The target is a phosphopantetheine-binding protein from Rhodobacter sp. NTK016B.

Target sequence: MADDDTLARCIALIEREVPRLAGEVTPDLVFADHDLDSLDLMVFAVEAEDAFDVLIPDSALNAITTPRGLAEAVDAALRRQLGAQPA

Starting minibinder sequence: SVEPLLPPPQRDANGRLYVPPLTYYEIFAAAMQRRPGASAAAVIAEVKREILDYYGPEADAEFDADVDRKLQKSARFYRREVRRARRQ

Backbone model:
Amino acid sequence: MADDDTLARCIALIEREVPRLAGEVTPDLVFADHDLDSLDLMVFAVEAEDAFDVLIPDSALNAITTPRGLAEAVDAALRRQLGAQPA
Amino acid sequence: SVEPLLPPPQRDANGRLYVPPLTYYEIFAAAMQRRPGASAAAVIAEVKREILDYYGPEADAEFDADVDRKLQKSARFYRREVRRARRQ
């Protein structure tokens, strides 16, 4: 389950990148239903990686279809990096 | 050139001229590799011109704007891939 703070921050960055959806981005909004394509998802991922200072693996990117999915990928990346951080 | 990567004119369910979104990334990345000293902005401008020329009169103003948006996104993703390669 994605942290609520992570989800809220992911929603905020999506609304910033796609102003026409401001106030309309719910956790389970299906990107494809709102004219958001794979490049849009890649941009969301880049913004999330920068905001959270994580790397999201390509396999996780391919599975993201909703803001909740993005937030789950960020949380998974945070956990992986905390467990794998070099000194 | 962009022409080998571009599909023939085709339409999505809304009747809009359609190019698969990842095709823009493939085209942009290939152009960057052909011109290692060029800026992303210069590559976007040339690739956009080539795409619009390829589709000709079917490339209306809405397609023009969409091509620009997708190339800008492709450039951001390309920068990410360069950064990831440097971190390895």

All structures and binding effects described here were computed, and none was measured.

The first trial introduced E81Y/R83Y into the binder's third helix. The starting design had no reliably modelled position on the target, so the partners of Glu81 and Arg83 were unknown. With both tyrosines in place, the binder was predicted to bind worse. Its placement remained uncertain, and the starting sequence stayed the working design.

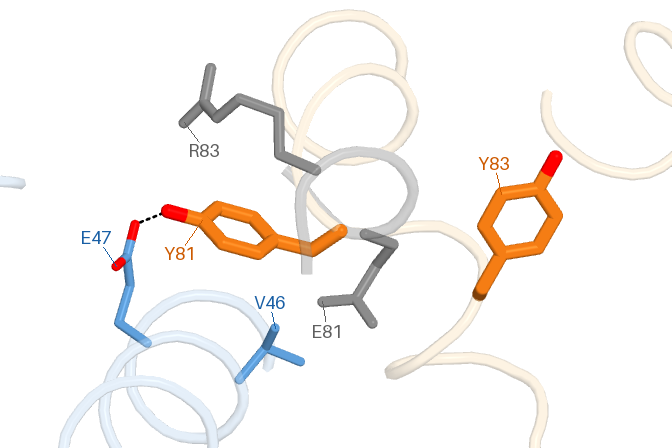
E81Y/R83Y near target Val46 and Glu47, with the old binder laid onto the new pose, old side chains in gray, new ones in orange and target residues in blue. Throughout, dashed lines are the polar contacts of just the one model drawn; the text counts only contacts that most of the models share.

Trial 2 combined P21F in the first helix with R76H in the third, where neither original residue had known contacts. This variant performed worse than the working design in the prediction. It lost a rigid proline and a dependable positive charge together, and no trustworthy pose showed which mattered.

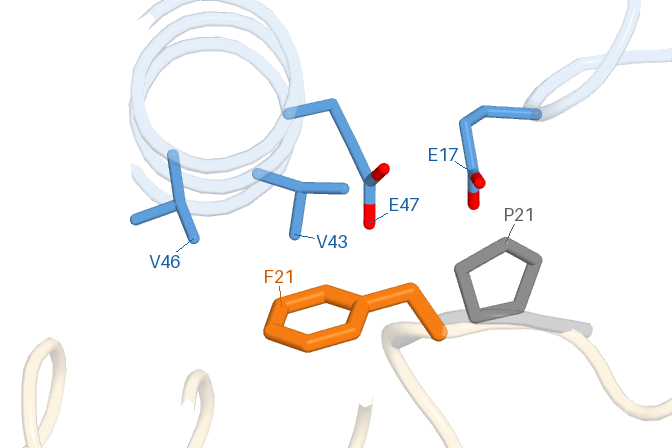
P21F with target Glu17, Val43, Val46 and Glu47, the old binder overlaid on the new pose.

Trial 3 replaced two positive residues of the third helix, their partners also unknown, through K70Y/R84E. The pair was predicted to loosen binding. The pose stayed unresolved, although making the binder more negative may suit this acidic target poorly.

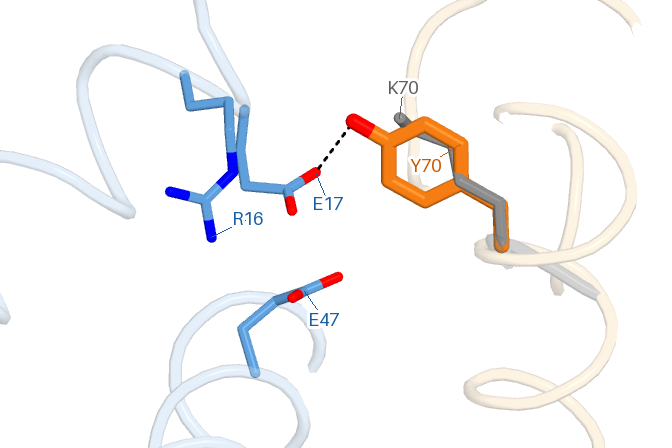
K70Y with target Arg16, Glu17 and Glu47, the old binder overlaid on the new pose.

Trial 4 made S74L/R76K in the same helix, again without contacts to go by. With these mutations, the binder was expected to bind less well. Lysine kept the charge at position 76, but its effect could not be separated from the leucine's, and no dependable pose emerged.

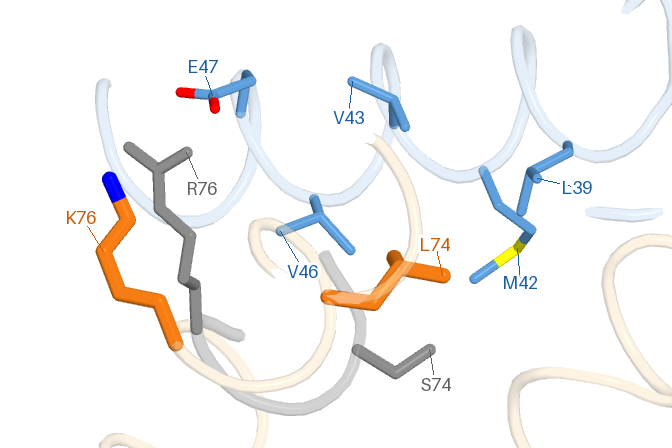
S74L/R76K with target Leu39, Met42, Val43, Val46 and Glu47, the old binder overlaid on the new pose.

Trial 5 reversed the charge of the still unplaced Arg76 with R76E alone. The variant's predicted binding fell below that of the working design. Its position was uncertain too, so repulsion from the target's acidic residues was only a possible explanation.

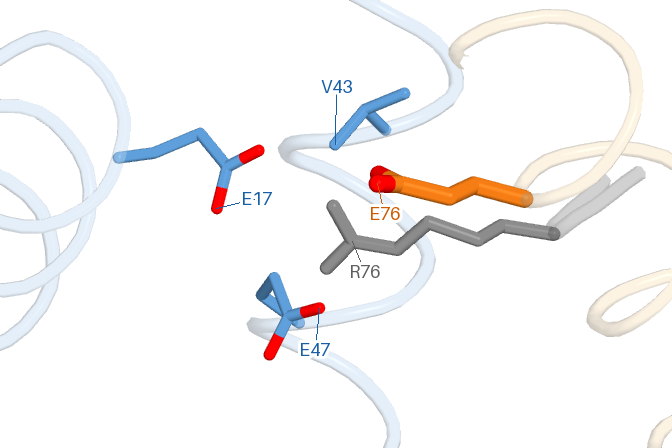
R76E with target Glu17, Val43 and Glu47.

Trial 6 tested K73H, at another third-helix lysine with no established partner. The mutation weakened computed binding. Histidine is shorter and usually neutral, but without a credible pose the cause remained open.

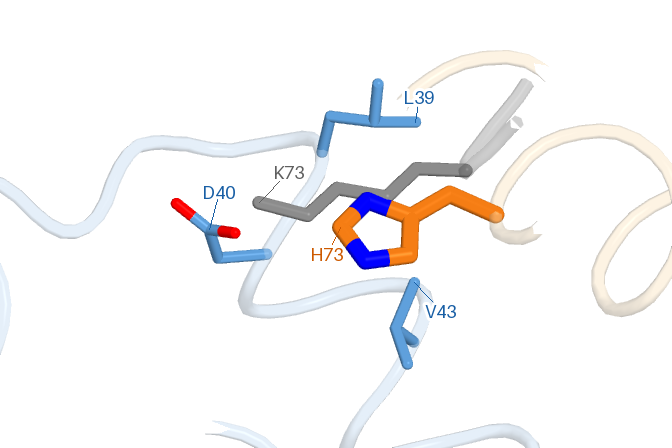
K73H with target Leu39, Asp40 and Val43.

Trial 7 paired P21A with K70L, changing two residues whose contacts were still undefined. Carrying both, the binder was predicted to bind worse. It too lacked a reliable placement, and none of the mutations so far was kept.

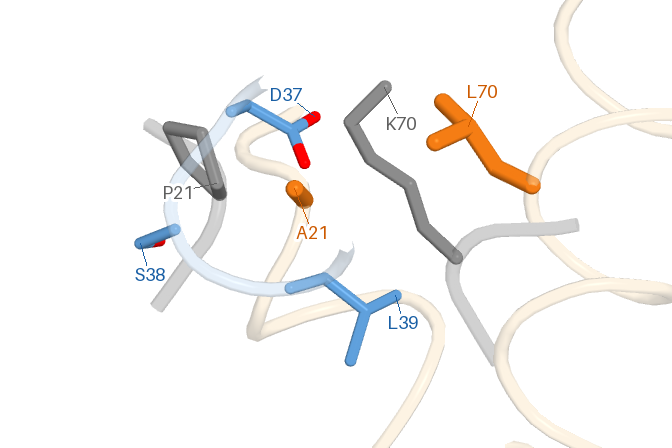
P21A/K70L with target Asp37, Ser38 and Leu39.

Trial 8 enlarged an aromatic side chain in the third helix with F77W; the partners of Phe77 were unknown. The variant outperformed the working design in the prediction and replaced it. The binder now had a credible pose, with Trp77 resting against target Leu39 and Met42. The broader indole ring probably covered this hydrophobic patch well enough to anchor the helix.

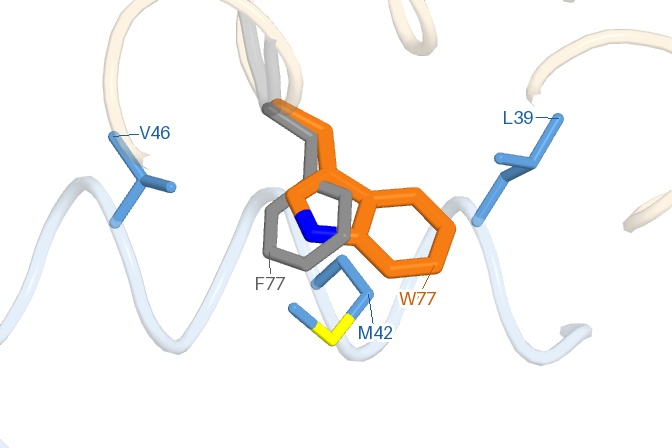
F77W with target Leu39, Met42 and Val46.

Trial 9 made E46R/E81Q. Binder Glu46, in the second helix, had no consistent target contact, while Glu81 lay close to the like-charged target Asp58. Together the mutations were predicted to tighten binding greatly, and both were carried forward.

Arg46 made no lasting contact, and Gln81 only grazed Asp58. Binder Trp77 left target Leu39 and gained Val46 and Leu61, binder Leu22 met target Met42, and binder Arg80 stopped packing against target Glu49. Relief of repulsion at Asp58 was a plausible cause, as was a more positive binder overall, but neither mutation was tested alone. E81Y had also removed that charge without a predicted benefit, though alongside R83Y and before Trp77 was present.

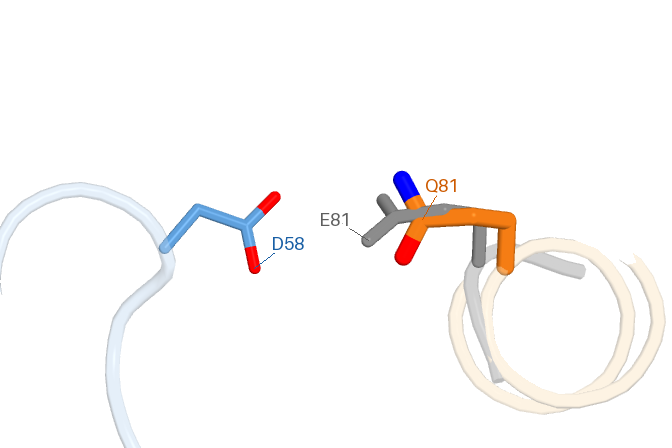
E81Q with target Asp58.

Trial 10 removed a hydroxyl from the first helix with Y24F. Tyr24 had only brushed target Leu39. With phenylalanine there, the binder was predicted to bind far worse. Phe24 had no persistent target contact, while binder Arg76 gained packing against target Val43. These small shifts did not explain so large a loss; the hydroxyl may have supported the binder's own structure.

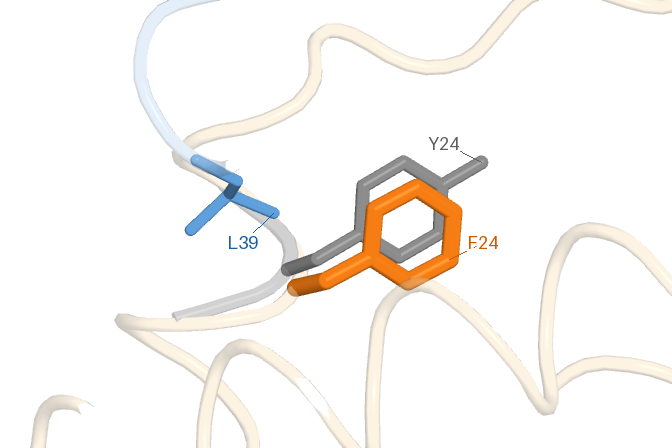
Y24F with target Leu39.

Trial 11 tested W77N, replacing the ring that lay against target Met42, Val46 and Leu61. The variant performed far below the working design in the prediction, and its pose became unreliable. A small polar amide presumably could not cover that nonpolar surface.

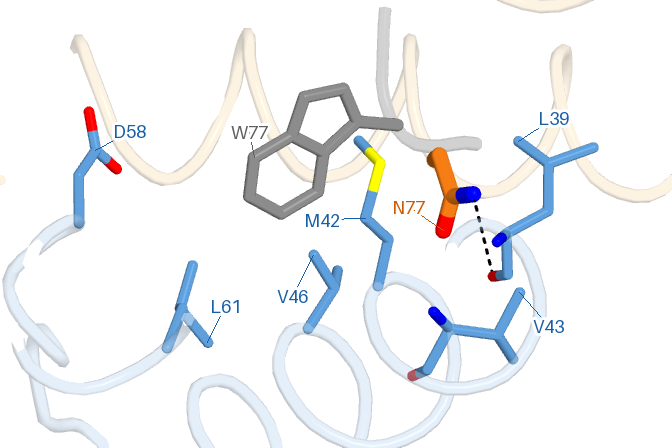
W77N with target Leu39, Met42, Val43, Val46, Asp58 and Leu61.

Trial 12 replaced the same tryptophan, with the same partners, through W77V. The mutation sharply loosened predicted binding. Val77 touched target Met42 and Val43 but reached neither Val46 nor Leu61. Binder Pro21 and Leu22 lost their packing on target Leu39 and Met42, and Arg80 lost its hydrogen bond to the target Ile56 backbone. New contacts from binder Arg80 and Arg84 to target Glu49 did not compensate. Taken with phenylalanine and asparagine, valine suggested that this position needed size as well as hydrophobicity.

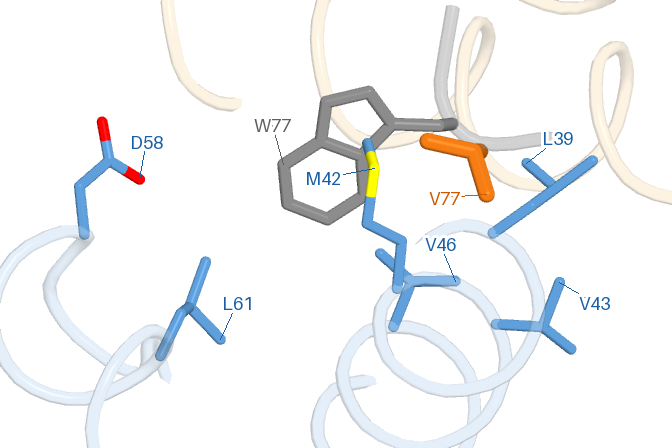
W77V with target Leu39, Met42, Val43, Val46, Asp58 and Leu61.

Trial 13 made R76W, where Arg76 formed salt bridges with target Glu17 and Glu47. With this mutation, the binder was expected to bind much more weakly, and it could no longer be placed with confidence. Tryptophan cannot form those bridges. Arginine's broad, charged guanidinium group seemed suited to spanning both acids, consistent with the earlier histidine, lysine and glutamate variants.

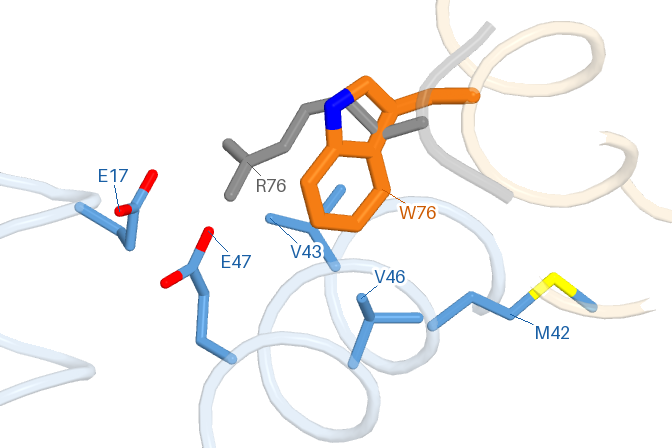
R76W with target Glu17, Met42, Val43, Val46 and Glu47.

Trial 14 tested P21S in the first helix, where Pro21 sat against target Asp37 and Leu39. The variant fared far worse than the working design in the prediction and had no dependable pose. Proline probably supplied both a compact nonpolar surface and backbone rigidity, a combination that serine, alanine and phenylalanine all lack.

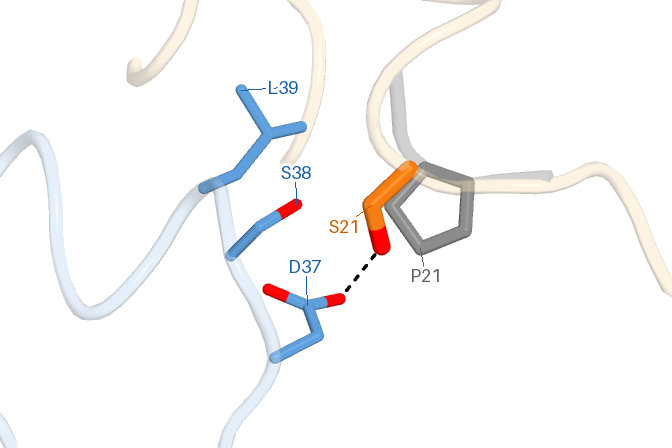
P21S with target Asp37, Ser38 and Leu39.

Trial 15 introduced R83L at a third-helix arginine that made only glancing contact with target Asp50. The mutation greatly weakened computed binding and left the pose uncertain. So light a contact hardly accounted for this, although charge attraction can act without close packing.

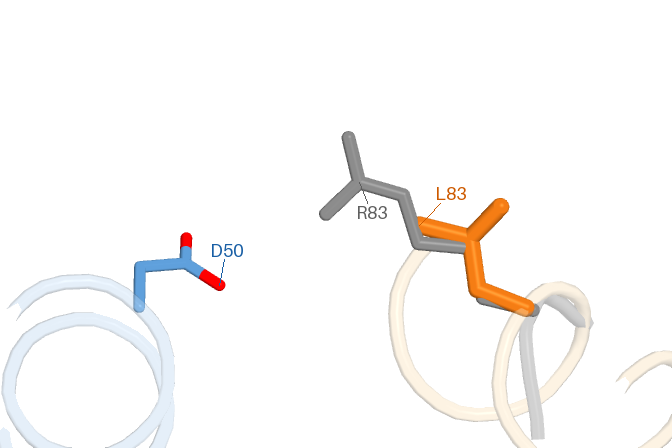
R83L with target Asp50, the variant laid onto the earlier design's pose.

Trial 16 made R80Y. Arg80 packed against target Val46, formed salt bridges with Glu49 and Asp58, and hydrogen-bonded to the Ile56 backbone. With tyrosine in its place, the binder was predicted to bind far worse, and no reliable pose remained. A neutral ring probably could not reproduce arginine's combination of reach, charge and hydrogen-bond donors.

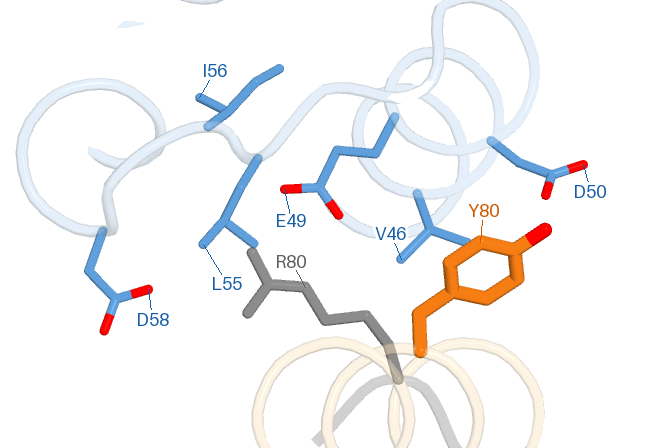
R80Y with target Val46, Glu49, Asp50, Leu55, Ile56 and Asp58.

Trial 17 tested E58L in a binder loop, where Glu58 had no regular contact with the target. The variant did better in the prediction and became the working design. Leu58 made no consistent contact either, though binder Arg76 gained packing against target Val43. That contact had also appeared with Y24F, so it was a weak explanation. Removing a negative charge may have helped from a distance.

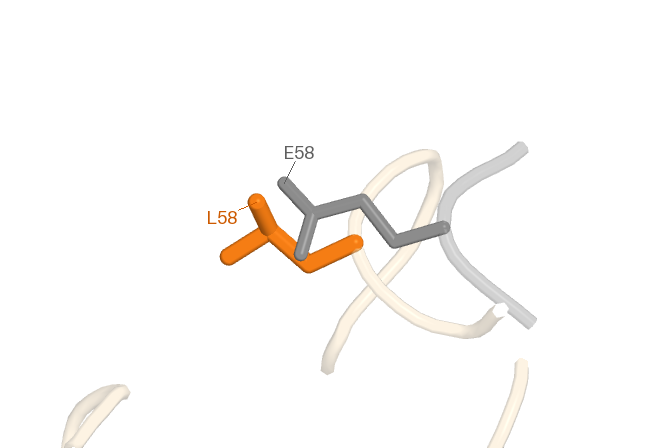
E58L, with no target residue close enough to be drawn.

Trial 18 placed A41E in the second helix, where Ala41 had no sustained target contact. The mutation left predicted binding about the same and was not kept. Glu41 likewise found no steady partner, and binder Trp77 lost a contact with target Asp58. Added negative charge was evidently tolerable here, so net charge alone was an incomplete guide.

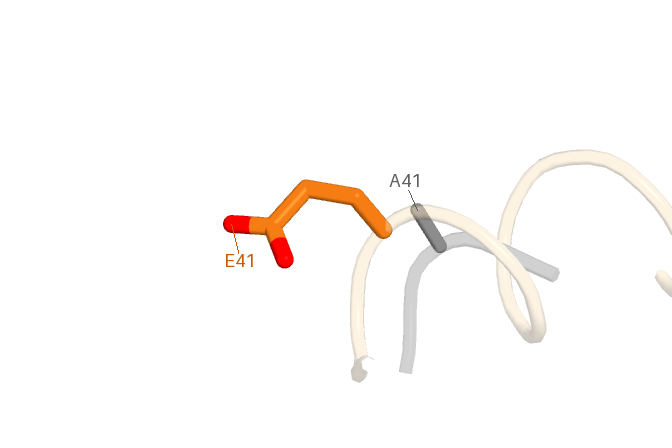
A41E, with no target residue near enough to be shown.

The best design overall carried E46R/E58L/F77W/E81Q. It had a confidently modelled interface and was predicted to bind far better than the starting design.

Final sequence: SVEPLLPPPQRDANGRLYVPPLTYYEIFAAAMQRRPGASAAAVIARVKREILDYYGPLADAEFDADVDRKLQKSARWYRRQVRRARRQ

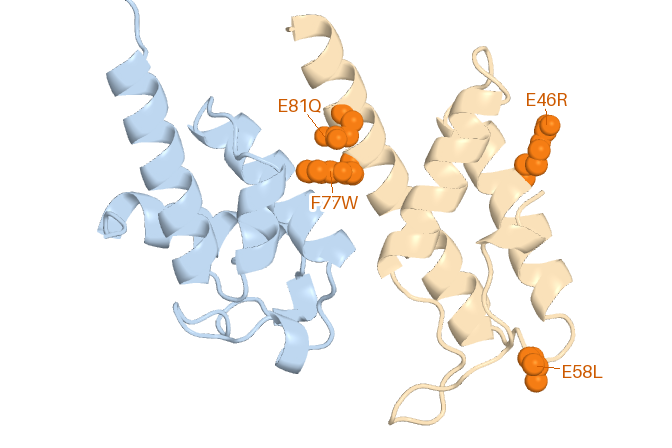
The final complex, with the target in pale blue, the binder in pale orange and side chains that differ from the start as orange spheres.

For this target, the predictions favored a hydrophobic anchor surrounded by positive side chains, mostly on the binder's third helix. Position 77 did best with tryptophan, which covered target Met42, Val46 and Leu61 and touched Asp58. From the first helix, a rigid Pro21 met target Asp37 and Leu39, and Leu22 met Ser38 and Met42.

Around this core, binder Arg76 paired with target Glu17 and Glu47, Arg80 with Glu49 and Asp58, and Arg83 with Asp50. Binder Lys70, Lys73 and Arg84 added salt bridges to target Asp37, Asp40 and Asp58, respectively, though the evidence for needing them was thinner. A neutral, polar Gln81 hydrogen-bonded to target Asp58 in the final model.

The predictions argued against shrinking Trp77, replacing Pro21, trading the interface arginines for aromatic or aliphatic residues and, more tentatively, leaving an acid beside target Asp58. They also favored keeping binder Tyr24, whose slight contact understated its computed importance.